# Editing a nanobody against a type 12 methyltransferase

The surface covered by this nanobody, on a type 12 methyltransferase from Hymenobacteraceae, combined glutamate-rich loops with strands and helices bearing aromatic and aliphatic side chains.

Target sequence: MTSSSATSDPLGRALTAYLRGDKSATLTVHTNVSEDEPLPASYFFRSLWEMPDLERRALEECQGRVLDLGAGAGAHALELQNRGFSVRALDVSAGAVQVMHERGVREVAHHNLFDIPATGEQFDTILMLMNGLGLVGTLEGLARFLKHARGFLAPGGQILATSSDVAYLYEDEEGALLIDLNGPYYGEIEYAMTYEGEMGTPFQWLFVEASILQDYAEEAGYELEIVAEDEQQQYLARLTLSAGAHDVNQ

Starting nanobody: EVQLLESGGGEVQPGGSLRLSCAASRFTFSKYTMSWYRQAPGKQREWVSTIFHTGSTKYAESVKGRFTISRDNAKNTLYLQMSSLRAEDTAVYYCARGNLWIWSVKADKLVSVWGQGTLVTVKP

A model of the two together, with the target as the first chain:
């Protein structure tokens, strides 16, 4: 459980306010590695033209039936539906799920990504955008997710996910990295959101450098391709099951 | 308080050059994406150029090939080298700091702090 869904829903409240006409609805994001920063709800409603290049590239790489994890207000799901894709959008925020439903996302589910049942339904593309690999919370969560995803990844299917190396967040003024090598992996960032004075339950969001993602992918039986990188060292990764990994399905 | 202080503006003949500087203080400069914007009289503020924490750069089409953005992280200073200046480059130029959470939007919409501006006038 890497994002808060248990006690309050500041994200869902902000998205709902925006949908109802408050274009200035803004969350405050709190982390253990930065000053508080505003996050306008409008960012979740961006059109194709407003999307970063990596997100547009990920949409071009989608194939078959799509599972959109952490779908937010449904910006990617709506674009894929307009292109004729079958998309199931999932989020842990009840408010986000309701916003997506009202916006016309045809298949919306209110689930934690670790609670997706092994019903036999499989997806050709699992999409995790907006640094969406972070949904797994921790490196341990990454390992669990890669194993879990085998249950709903179709033969020949792919995971398309974005992440970043965030070591630079630990730089001091002299360029030295102040990372505690005996602590948790530095990309396991603690987040919380506040909307109109109400703070949600803190949660972890994983940012993972590509070399570490490679190690976890190999251990779990996936091949990793870095499809693209942007100017900020955010990358789009494709994970596909290795040929030998198909034996594990038995 | 975060501070951004521009300098280097002035009057120049068409075809001339200027170098703008922006001195940054009270934050860890190297972590942040930095940008230049400009506002001509009677017009809306427009994006000119961005340099990311990685050193990668982007430019508005109107200035590509004529302007060069750079940064010196040791001096906490952002630069804009302007060459082949034209009358339409006349504007107040602003230094801008982006937000730290860089993964969510296009860089040209990420401004958390504005400088006060420096005037560039290209004579007719």
């Amino acid at each position: 459980m890497t994002s808060s869904s248990a006690t309050s829903d500041p994200l869902g409240r902000a998205l709902t306010a925006y949908l109802r006409g408050d274009k200035s609805a803004t969350l405050t994001v709190h982390t253990n590695v930065s000053e508080d920063e505003p996050l306008p709800a409008s960012y979740f409603f961006r059109s194709l033209w407003e999307m970063p290049d990596l997100e547009r590239r990920a949409l071009e790489e989608c194939q078959g039936r799509v599972l959109d994890l952490g779908a937010g207000a449904g910006a990617h799901a709506l674009e894929l539906q307009n292109r004729g894709f079958s998309v199931r959008a999932l989020d842990v925020s009840a408010g986000a799920v309701q916003v997506m439903h009202e916006r016309g996302v045809r298949e919306v589910a209110h689930h934690n990504l670790f609670d997706i049942p092994a019903t036999g339904e499989q997806f050709d593309t699992i999409l995790m955008l907006m640094n969406g690999l972070g949904l797994v919370g921790t490196l341990e969560g990454l390992a669990r997710f890669l194993k879990h995803a085998r249950g709903f990844l179709a033969p020949g299917g792919q995971i398309l996910a974005t992440s970043s190396d965030v070591a630079y967040l630990y730089e001091d003024e002299e360029g030295a990295l102040l990372i505690d090598l005996n602590g948790p992996y530095y990309g396991e960032i603690e987040y919380a959101m506040t909307y109109e004075g109400e703070m949600g339950t803190p949660f972890q969001w994983l940012f993972v450098e590509a070399s570490i993602l490679q190690d976890y992918a190999e251990e779990a039986g996936y091949e990793l391709e870095i499809v693209a990188e942007d100017e900020q060292q955010q990358y789009l990764a494709r994970l596909t099951l290795s040929a030998g990994a198909h034996d594990v399905n038995q | 308080e975060v501070q951004l202080l521009e300098s280097g503006g002035g009057e120049v003949q068409p075809g001339g050059s200027l170098r703008l500087s922006c001195a940054a203080s009270r934050f860890t400069f190297s972590k942040y994406t930095m940008s230049w914007y400009r506002q001509a009289p009677g017009k809306q503020r427009e994006w000119v150029s961005t340099i990311f924490h990685t050193g990668s750069t982007k430019y508005a089409e109107s200035v590509k090939g004529r302007f060069t953005i750079s940064r010196d992280n040791a001096k906490n200073t952002l630069y804009l080298q302007m060459s082949s200046l034209r009358a339409e480059d006349t504007a107040v130029y602003y230094c801008a700091r982006g937000n730290l959470w860089i993964w969510s939007v296009k860089a040209d919409k990420l401004v958390s702090v504005w400088g006060q501006g420096t005037l560039v006038t290209v004579k007719p």

All structures and outcomes described here were predicted rather than measured, and real binding may differ. Residues are numbered sequentially along each chain, not by an antibody scheme. Each variant was made from the working design, the best so far, and compared with it.

## Variant 1: position 103

With p.Trp103Tyr in CDR3, the nanobody was expected to bind about as well as before. Its tryptophan had rested against target Asn131, whereas the smaller tyrosine met target Leu39 and Met130. One aromatic contact apparently substituted for another, and the starting sequence remained the working design.

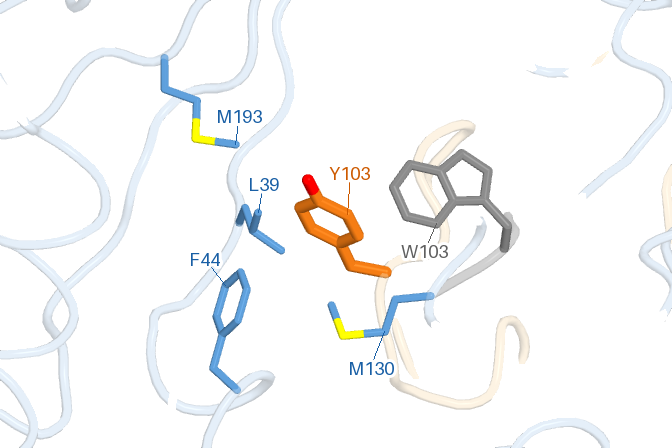
The p.Trp103Tyr edit, with the old binder laid onto the new pose, showing the old side chain in gray, the new in orange, and target Leu39, Phe44, Met130 and Met193 in blue. The close-ups each come from a single predicted structure, whose polar contacts are dashed; some don't hold up in repeat predictions, and the text doesn't count them.

## Variant 2: position 56

The CDR2 edit p.Ser56His was expected to give a much weaker binder. Binder Ser56 had lain against target Glu231, but the variant could not be placed reliably on the target. The ring may have been too bulky there, and serine stayed.

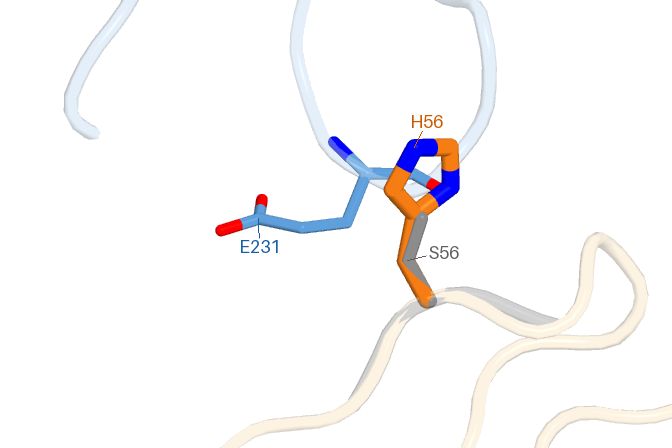
The p.Ser56His variant laid onto the earlier pose, beside target Glu231.

## Variant 3: position 104

A much weaker binder was predicted for p.Ser104Gly in CDR3. The serine had only grazed target Tyr43, Arg46 and Met130, so its contacts did not explain why no dependable complex emerged. Glycine, which may have made the loop too flexible, was not kept.

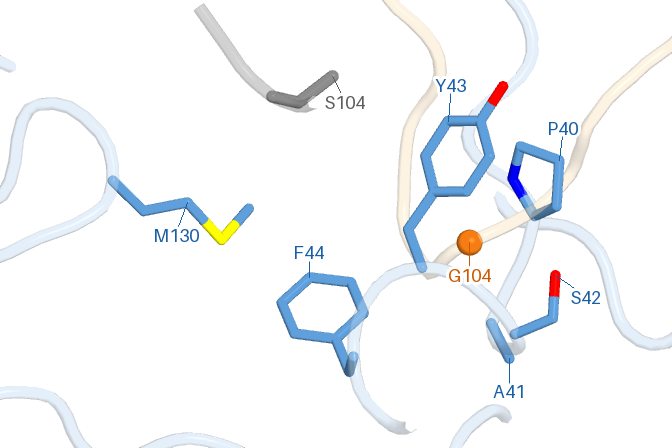
The p.Ser104Gly variant laid onto the earlier pose, near target Pro40 to Phe44 and Met130.

## Variant 4: position 30

The variant carrying p.Ser30Arg in CDR1 was expected to be a stronger binder and became the working design. Serine had hydrogen-bonded to target Glu171. Arginine instead lay along target Glu171 and Gly175 and hydrogen-bonded to the backbone of target Glu173. Its reach and positive charge plausibly suited this acidic loop. Binder Ser104 also settled against target Met130.

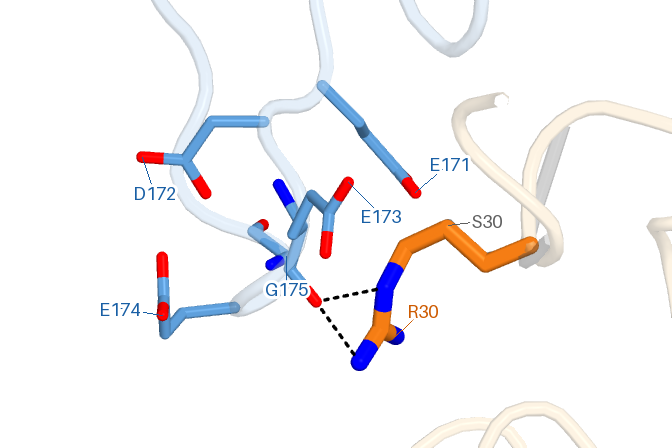
The p.Ser30Arg edit beside target Glu171 to Gly175.

## Variant 5: positions 52 and 54

Together, p.Phe52Asn and p.Thr54Gln in CDR2 were expected to make a weaker binder. Phenylalanine had covered target Glu231 and Gln232, while threonine had touched target Gln232 and Gln233 and hydrogen-bonded to the Glu231 backbone. Asparagine took over that bond, and glutamine contacted and hydrogen-bonded to target Gln233.

Although binder Arg30 gained packing with target Glu173, binder His53 lost its contact with target Gln232, as did binder Ser56 with target Glu231. The lost packing probably outweighed the new bonds, though neither edit could be singled out. Both were dropped.

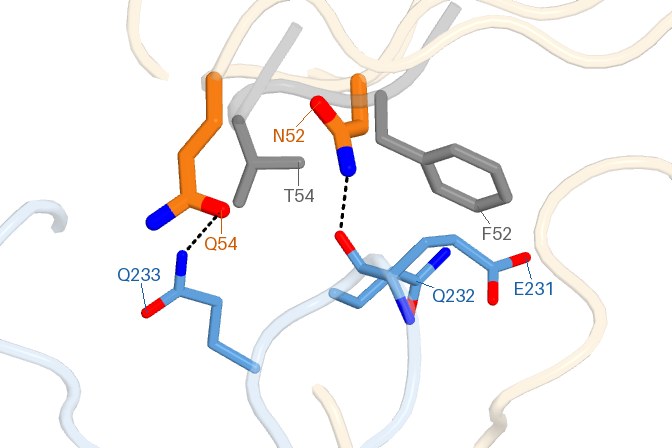
The p.Phe52Asn and p.Thr54Gln edits with target Glu231, Gln232 and Gln233.

## Variant 6: position 32

The CDR1 edit p.Tyr32Asn weakened predicted binding and was set aside. Tyrosine had brushed target Glu35 and Glu37, whereas asparagine made no lasting contact. Binder Thr33 gained a hydrogen bond to target Gln232, and binder Ser104 left target Met130. These small shifts explained little, but the ring may have supported the neighboring loops.

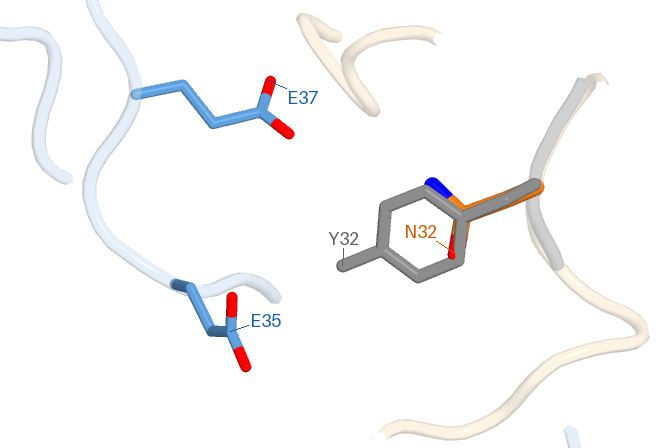
The p.Tyr32Asn edit near target Glu35 and Glu37.

## Variant 7: positions 32 and 110

Combining p.Tyr32Val in CDR1 with p.Leu110Ile in CDR3 was expected to yield a much weaker binder. Binder Tyr32 had skimmed target Glu35 and Glu37, and binder Leu110 had nestled against target Pro40 and Tyr43. The variant had no convincing bound arrangement. Losing the ring, reshaping the leucine or both could have been responsible, and neither edit was retained.

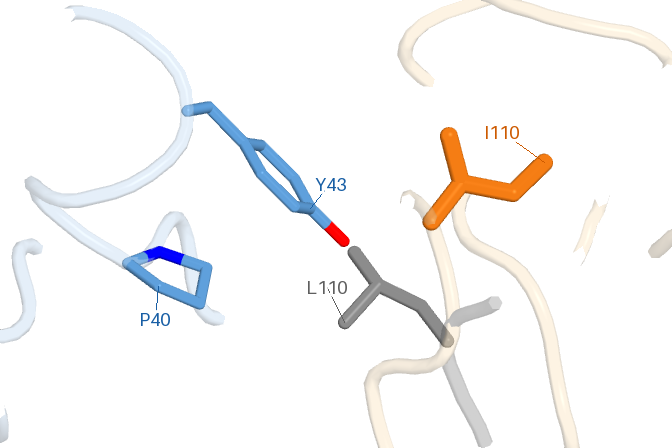
The p.Leu110Ile edit beside target Pro40 and Tyr43.

## Variant 8: position 103

Made this time in a nanobody carrying Arg30, p.Trp103Tyr was expected to produce a stronger binder and was carried forward. In the working design, the tryptophan had sat against target Tyr191 and Phe207. Tyrosine instead met target Pro52 and hydrogen-bonded to target Glu231, a pairing suited to a ring bearing a hydroxyl.

Binder Ile102 gained contact with target Leu39. Meanwhile, binder Leu100 and Trp101 lost their backbone hydrogen bonds to target Glu37, and binder Ser104 left target Met130. The contrast with variant 1 suggested that this edit's value depended on how the rest of CDR3 was seated.

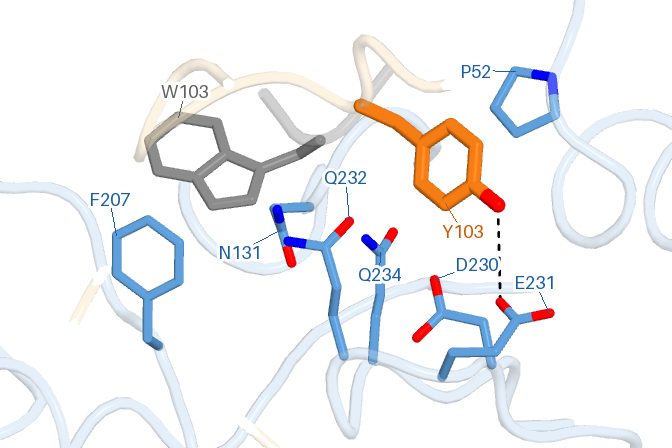
The p.Trp103Tyr edit among target residues including Pro52, Phe207 and Glu231.

## Variant 9: position 32

With p.Tyr32Asp, the nanobody was expected to be a much weaker binder. By now, binder Tyr32 hydrogen-bonded to target Glu37, but the variant found no reliable placement. The short, negative aspartate probably lost that bond and was repelled by nearby target glutamates. Tyrosine stayed.

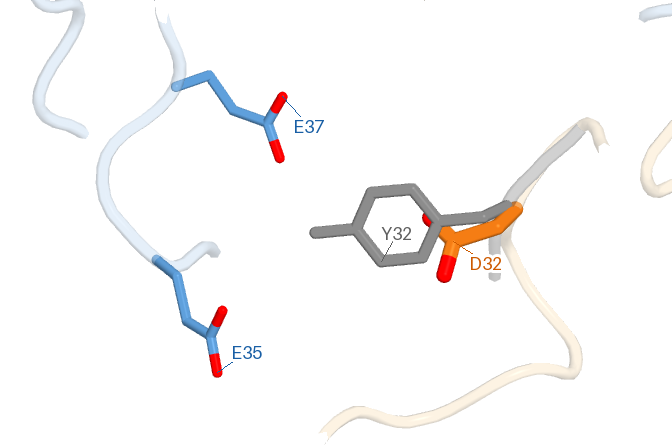
The p.Tyr32Asp variant laid onto the earlier pose, near target Glu35 and Glu37.

## Variant 10: positions 30 and 103

A weaker binder was expected from p.Arg30Ser with p.Tyr103Lys. Serine regained its hydrogen bond to target Glu171 but lacked arginine's reach along the loop. Lysine exchanged tyrosine's contacts for a hydrogen bond to target Tyr168 and packing against target Gln232 and Gln234. Binder His53 gained a hydrogen bond to target Gln233, while binder Thr54 left target Gln232.

Variant 4 suggested that removing arginine contributed, but lysine's share was unresolved. Both edits were discarded.

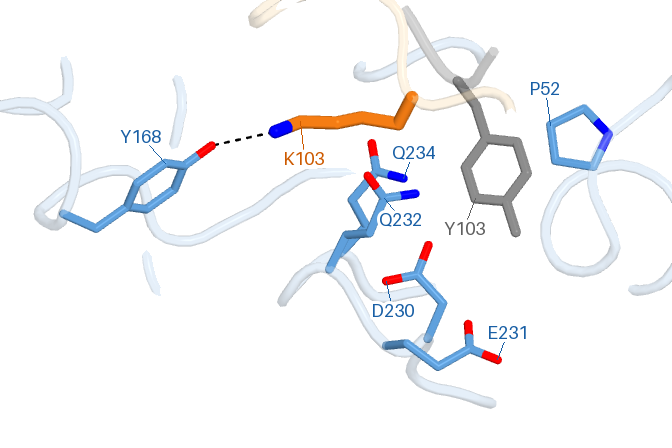
The p.Tyr103Lys edit with target residues including Pro52, Tyr168, Glu231, Gln232 and Gln234.

## Variant 11: position 56

The p.Ser56Arg variant was expected to be a weaker binder and was not kept. Arginine preserved serine's contact with target Glu231 and added a hydrogen bond to the backbone of target Asp230. However, binder Tyr103 left target Pro52, and binder Lys106 approached the target's own Arg56, a like charge. As with histidine, a larger side chain seemed hard to accommodate.

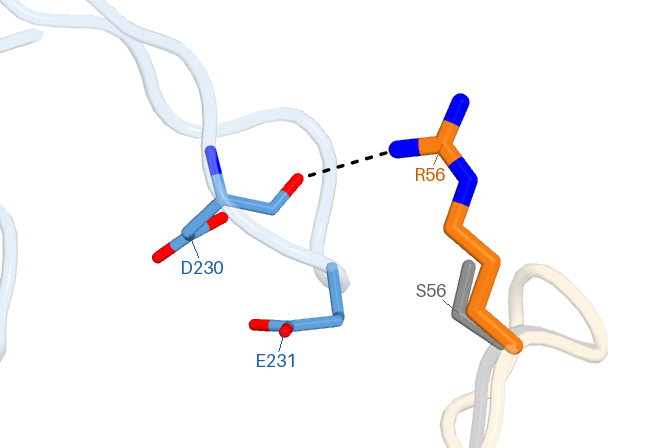
The p.Ser56Arg edit beside target Asp230 and Glu231.

## Variant 12: position 101

In CDR3, p.Trp101His was expected to give a weaker binder. The tryptophan had fitted among target Thr31, Val33, Ser34, Glu37, Leu169, Tyr191 and Phe207, hydrogen-bonding to Ser34. Histidine offered only a hydrogen bond to target Tyr191, and binder Ile102 lost target Leu39 and Tyr43. New backbone hydrogen bonds from binder Leu100 to target Glu37 and Tyr168 apparently could not replace the large ring's packing. Tryptophan was retained.

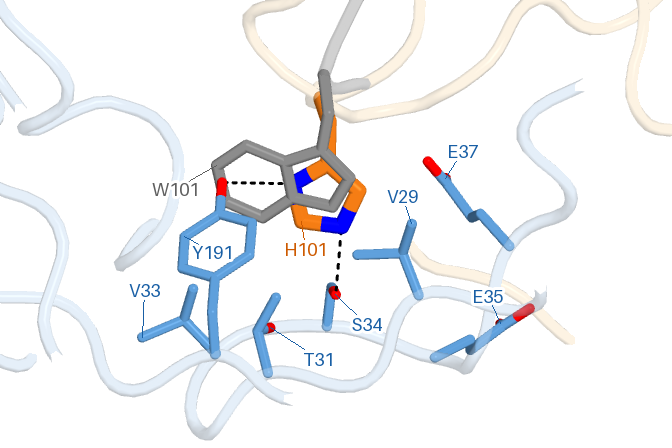
The p.Trp101His edit among target residues including Thr31, Val33, Ser34, Glu37 and Tyr191.

## Variant 13: positions 56 and 107

Pairing p.Ser56Ala with p.Ala107Asp was expected to make a stronger binder, and both entered the working design. Alanine touched target Glu231 just as serine had, while binder position 107, in CDR3, made no persistent contact before or after. The contacts therefore did not explain the gain, and neither edit could be credited alone.

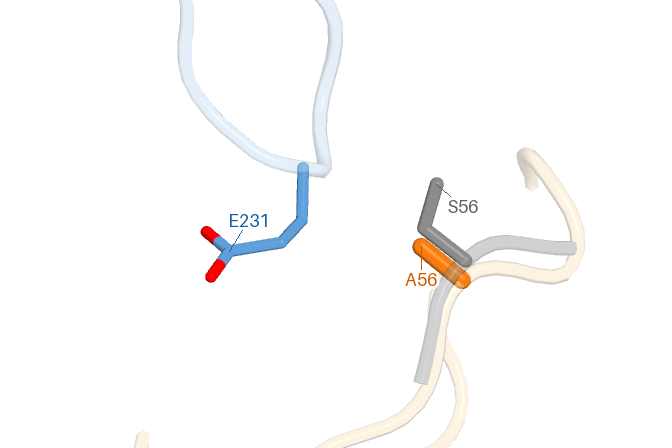
The p.Ser56Ala edit beside target Glu231.

## Variant 14: position 107

The edit p.Asp107Asn left expected binding about the same. Neither side chain engaged the target consistently, which suggested that the negative charge here was dispensable. The working design kept aspartate.

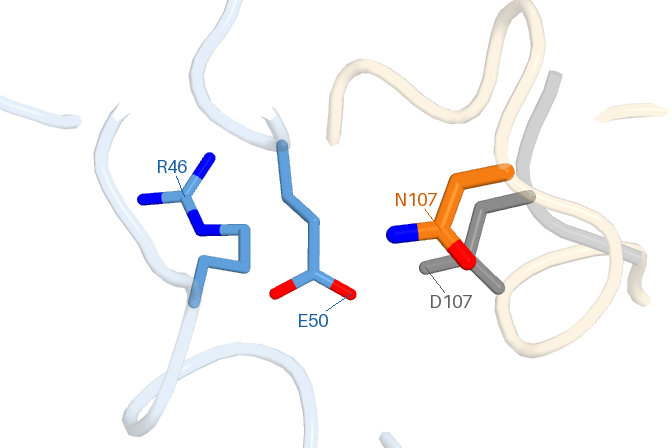
The p.Asp107Asn edit with target Arg46 and Glu50.

## Variant 15: positions 100 and 102

A comparable binder was expected from p.Leu100Ile with p.Ile102Val in CDR3. Isoleucine preserved leucine's packing against target Glu37 and Leu169 and added a backbone hydrogen bond to Glu37. The shorter valine kept target Tyr43 but lost target Leu39.

Binder Trp101 gained contact with target Ile189, while target Glu37 lost its hydrogen bond with binder Tyr32 and its salt bridge with binder Arg97. Gains and losses seemed to balance, and the working design was unchanged.

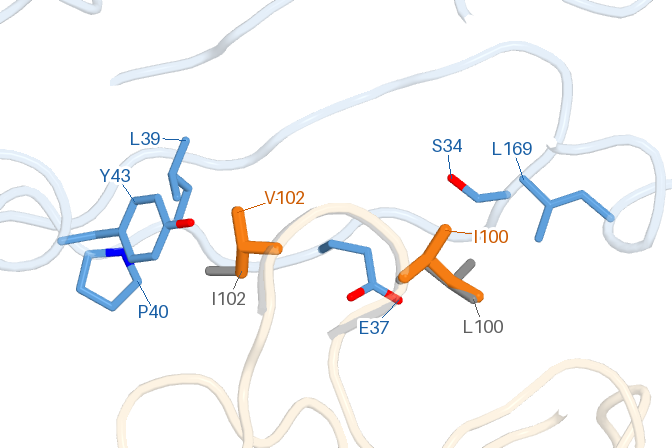
The p.Leu100Ile and p.Ile102Val edits with target residues including Glu37, Leu39, Tyr43 and Leu169.

## Variant 16: positions 31 and 100

With p.Lys31Asn in CDR1 and p.Leu100Lys in CDR3, the nanobody was expected to be a weaker binder. Asparagine touched target Tyr168 and Leu169 but lacked the original lysine's hydrogen bond to the Leu169 backbone. Binder Lys100 still met target Leu169, trading leucine's packing against target Glu37 for a backbone hydrogen bond.

Binder Lys109 reached target Pro40, while binder Tyr32 lost its bond to target Glu37. Either edit could have caused the decline, and neither was adopted.

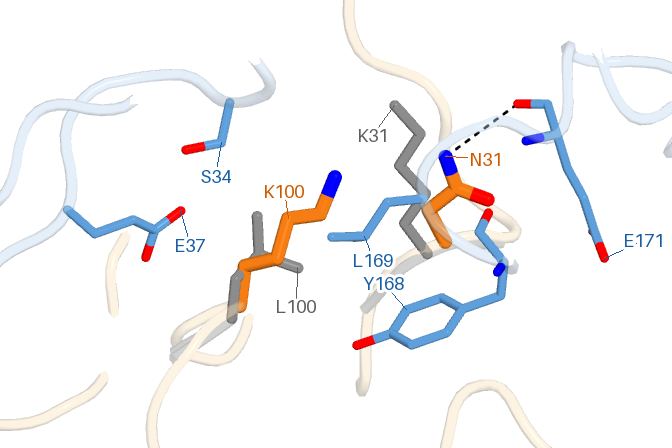
The p.Lys31Asn and p.Leu100Lys edits with target Ser34, Glu37, Tyr168, Leu169 and Glu171.

## The final design

Variant 13 was the best overall. Carrying p.Ser30Arg, p.Ser56Ala, p.Trp103Tyr and p.Ala107Asp, it was expected to be a much stronger binder than the starting nanobody, and its interface was predicted with confidence.

Final sequence: EVQLLESGGGEVQPGGSLRLSCAASRFTFRKYTMSWYRQAPGKQREWVSTIFHTGATKYAESVKGRFTISRDNAKNTLYLQMSSLRAEDTAVYYCARGNLWIYSVKDDKLVSVWGQGTLVTVKP

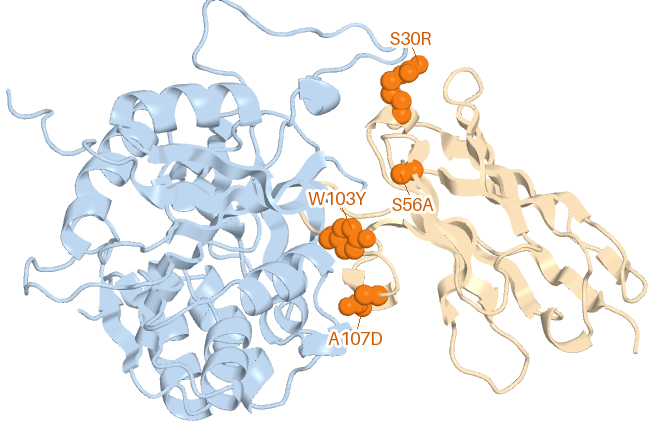
The whole final complex, with the target in pale blue, the binder in pale orange and the side chains that differ from the start as orange spheres.

## What the predictions favored

In CDR1, the predictions favored a long, positive Arg30 along the target's acidic loop. They also favored keeping binder Tyr32, which hydrogen-bonded to target Glu37, a residue that binder Arg97 and Asn99 engaged as well. In CDR2, they favored the Phe52 and Thr54 pair against target Glu231 to Gln233, with a small residue at binder position 56 and binder Lys58 forming a salt bridge to target Glu231.

In CDR3, the preferred design placed a large aromatic Trp101 in the partly hydrophobic patch around target Tyr191 and Phe207. Aliphatic residues at binder positions 100, 102 and 110 supplied further packing, and binder Tyr103 was favored once Arg30 was present.

The predictions argued against bulky residues at binder position 56, short polar or acidic ones at 32, histidine at 101 and glycine at 104. More generally, they disfavored giving up broad packing in exchange for new hydrogen bonds.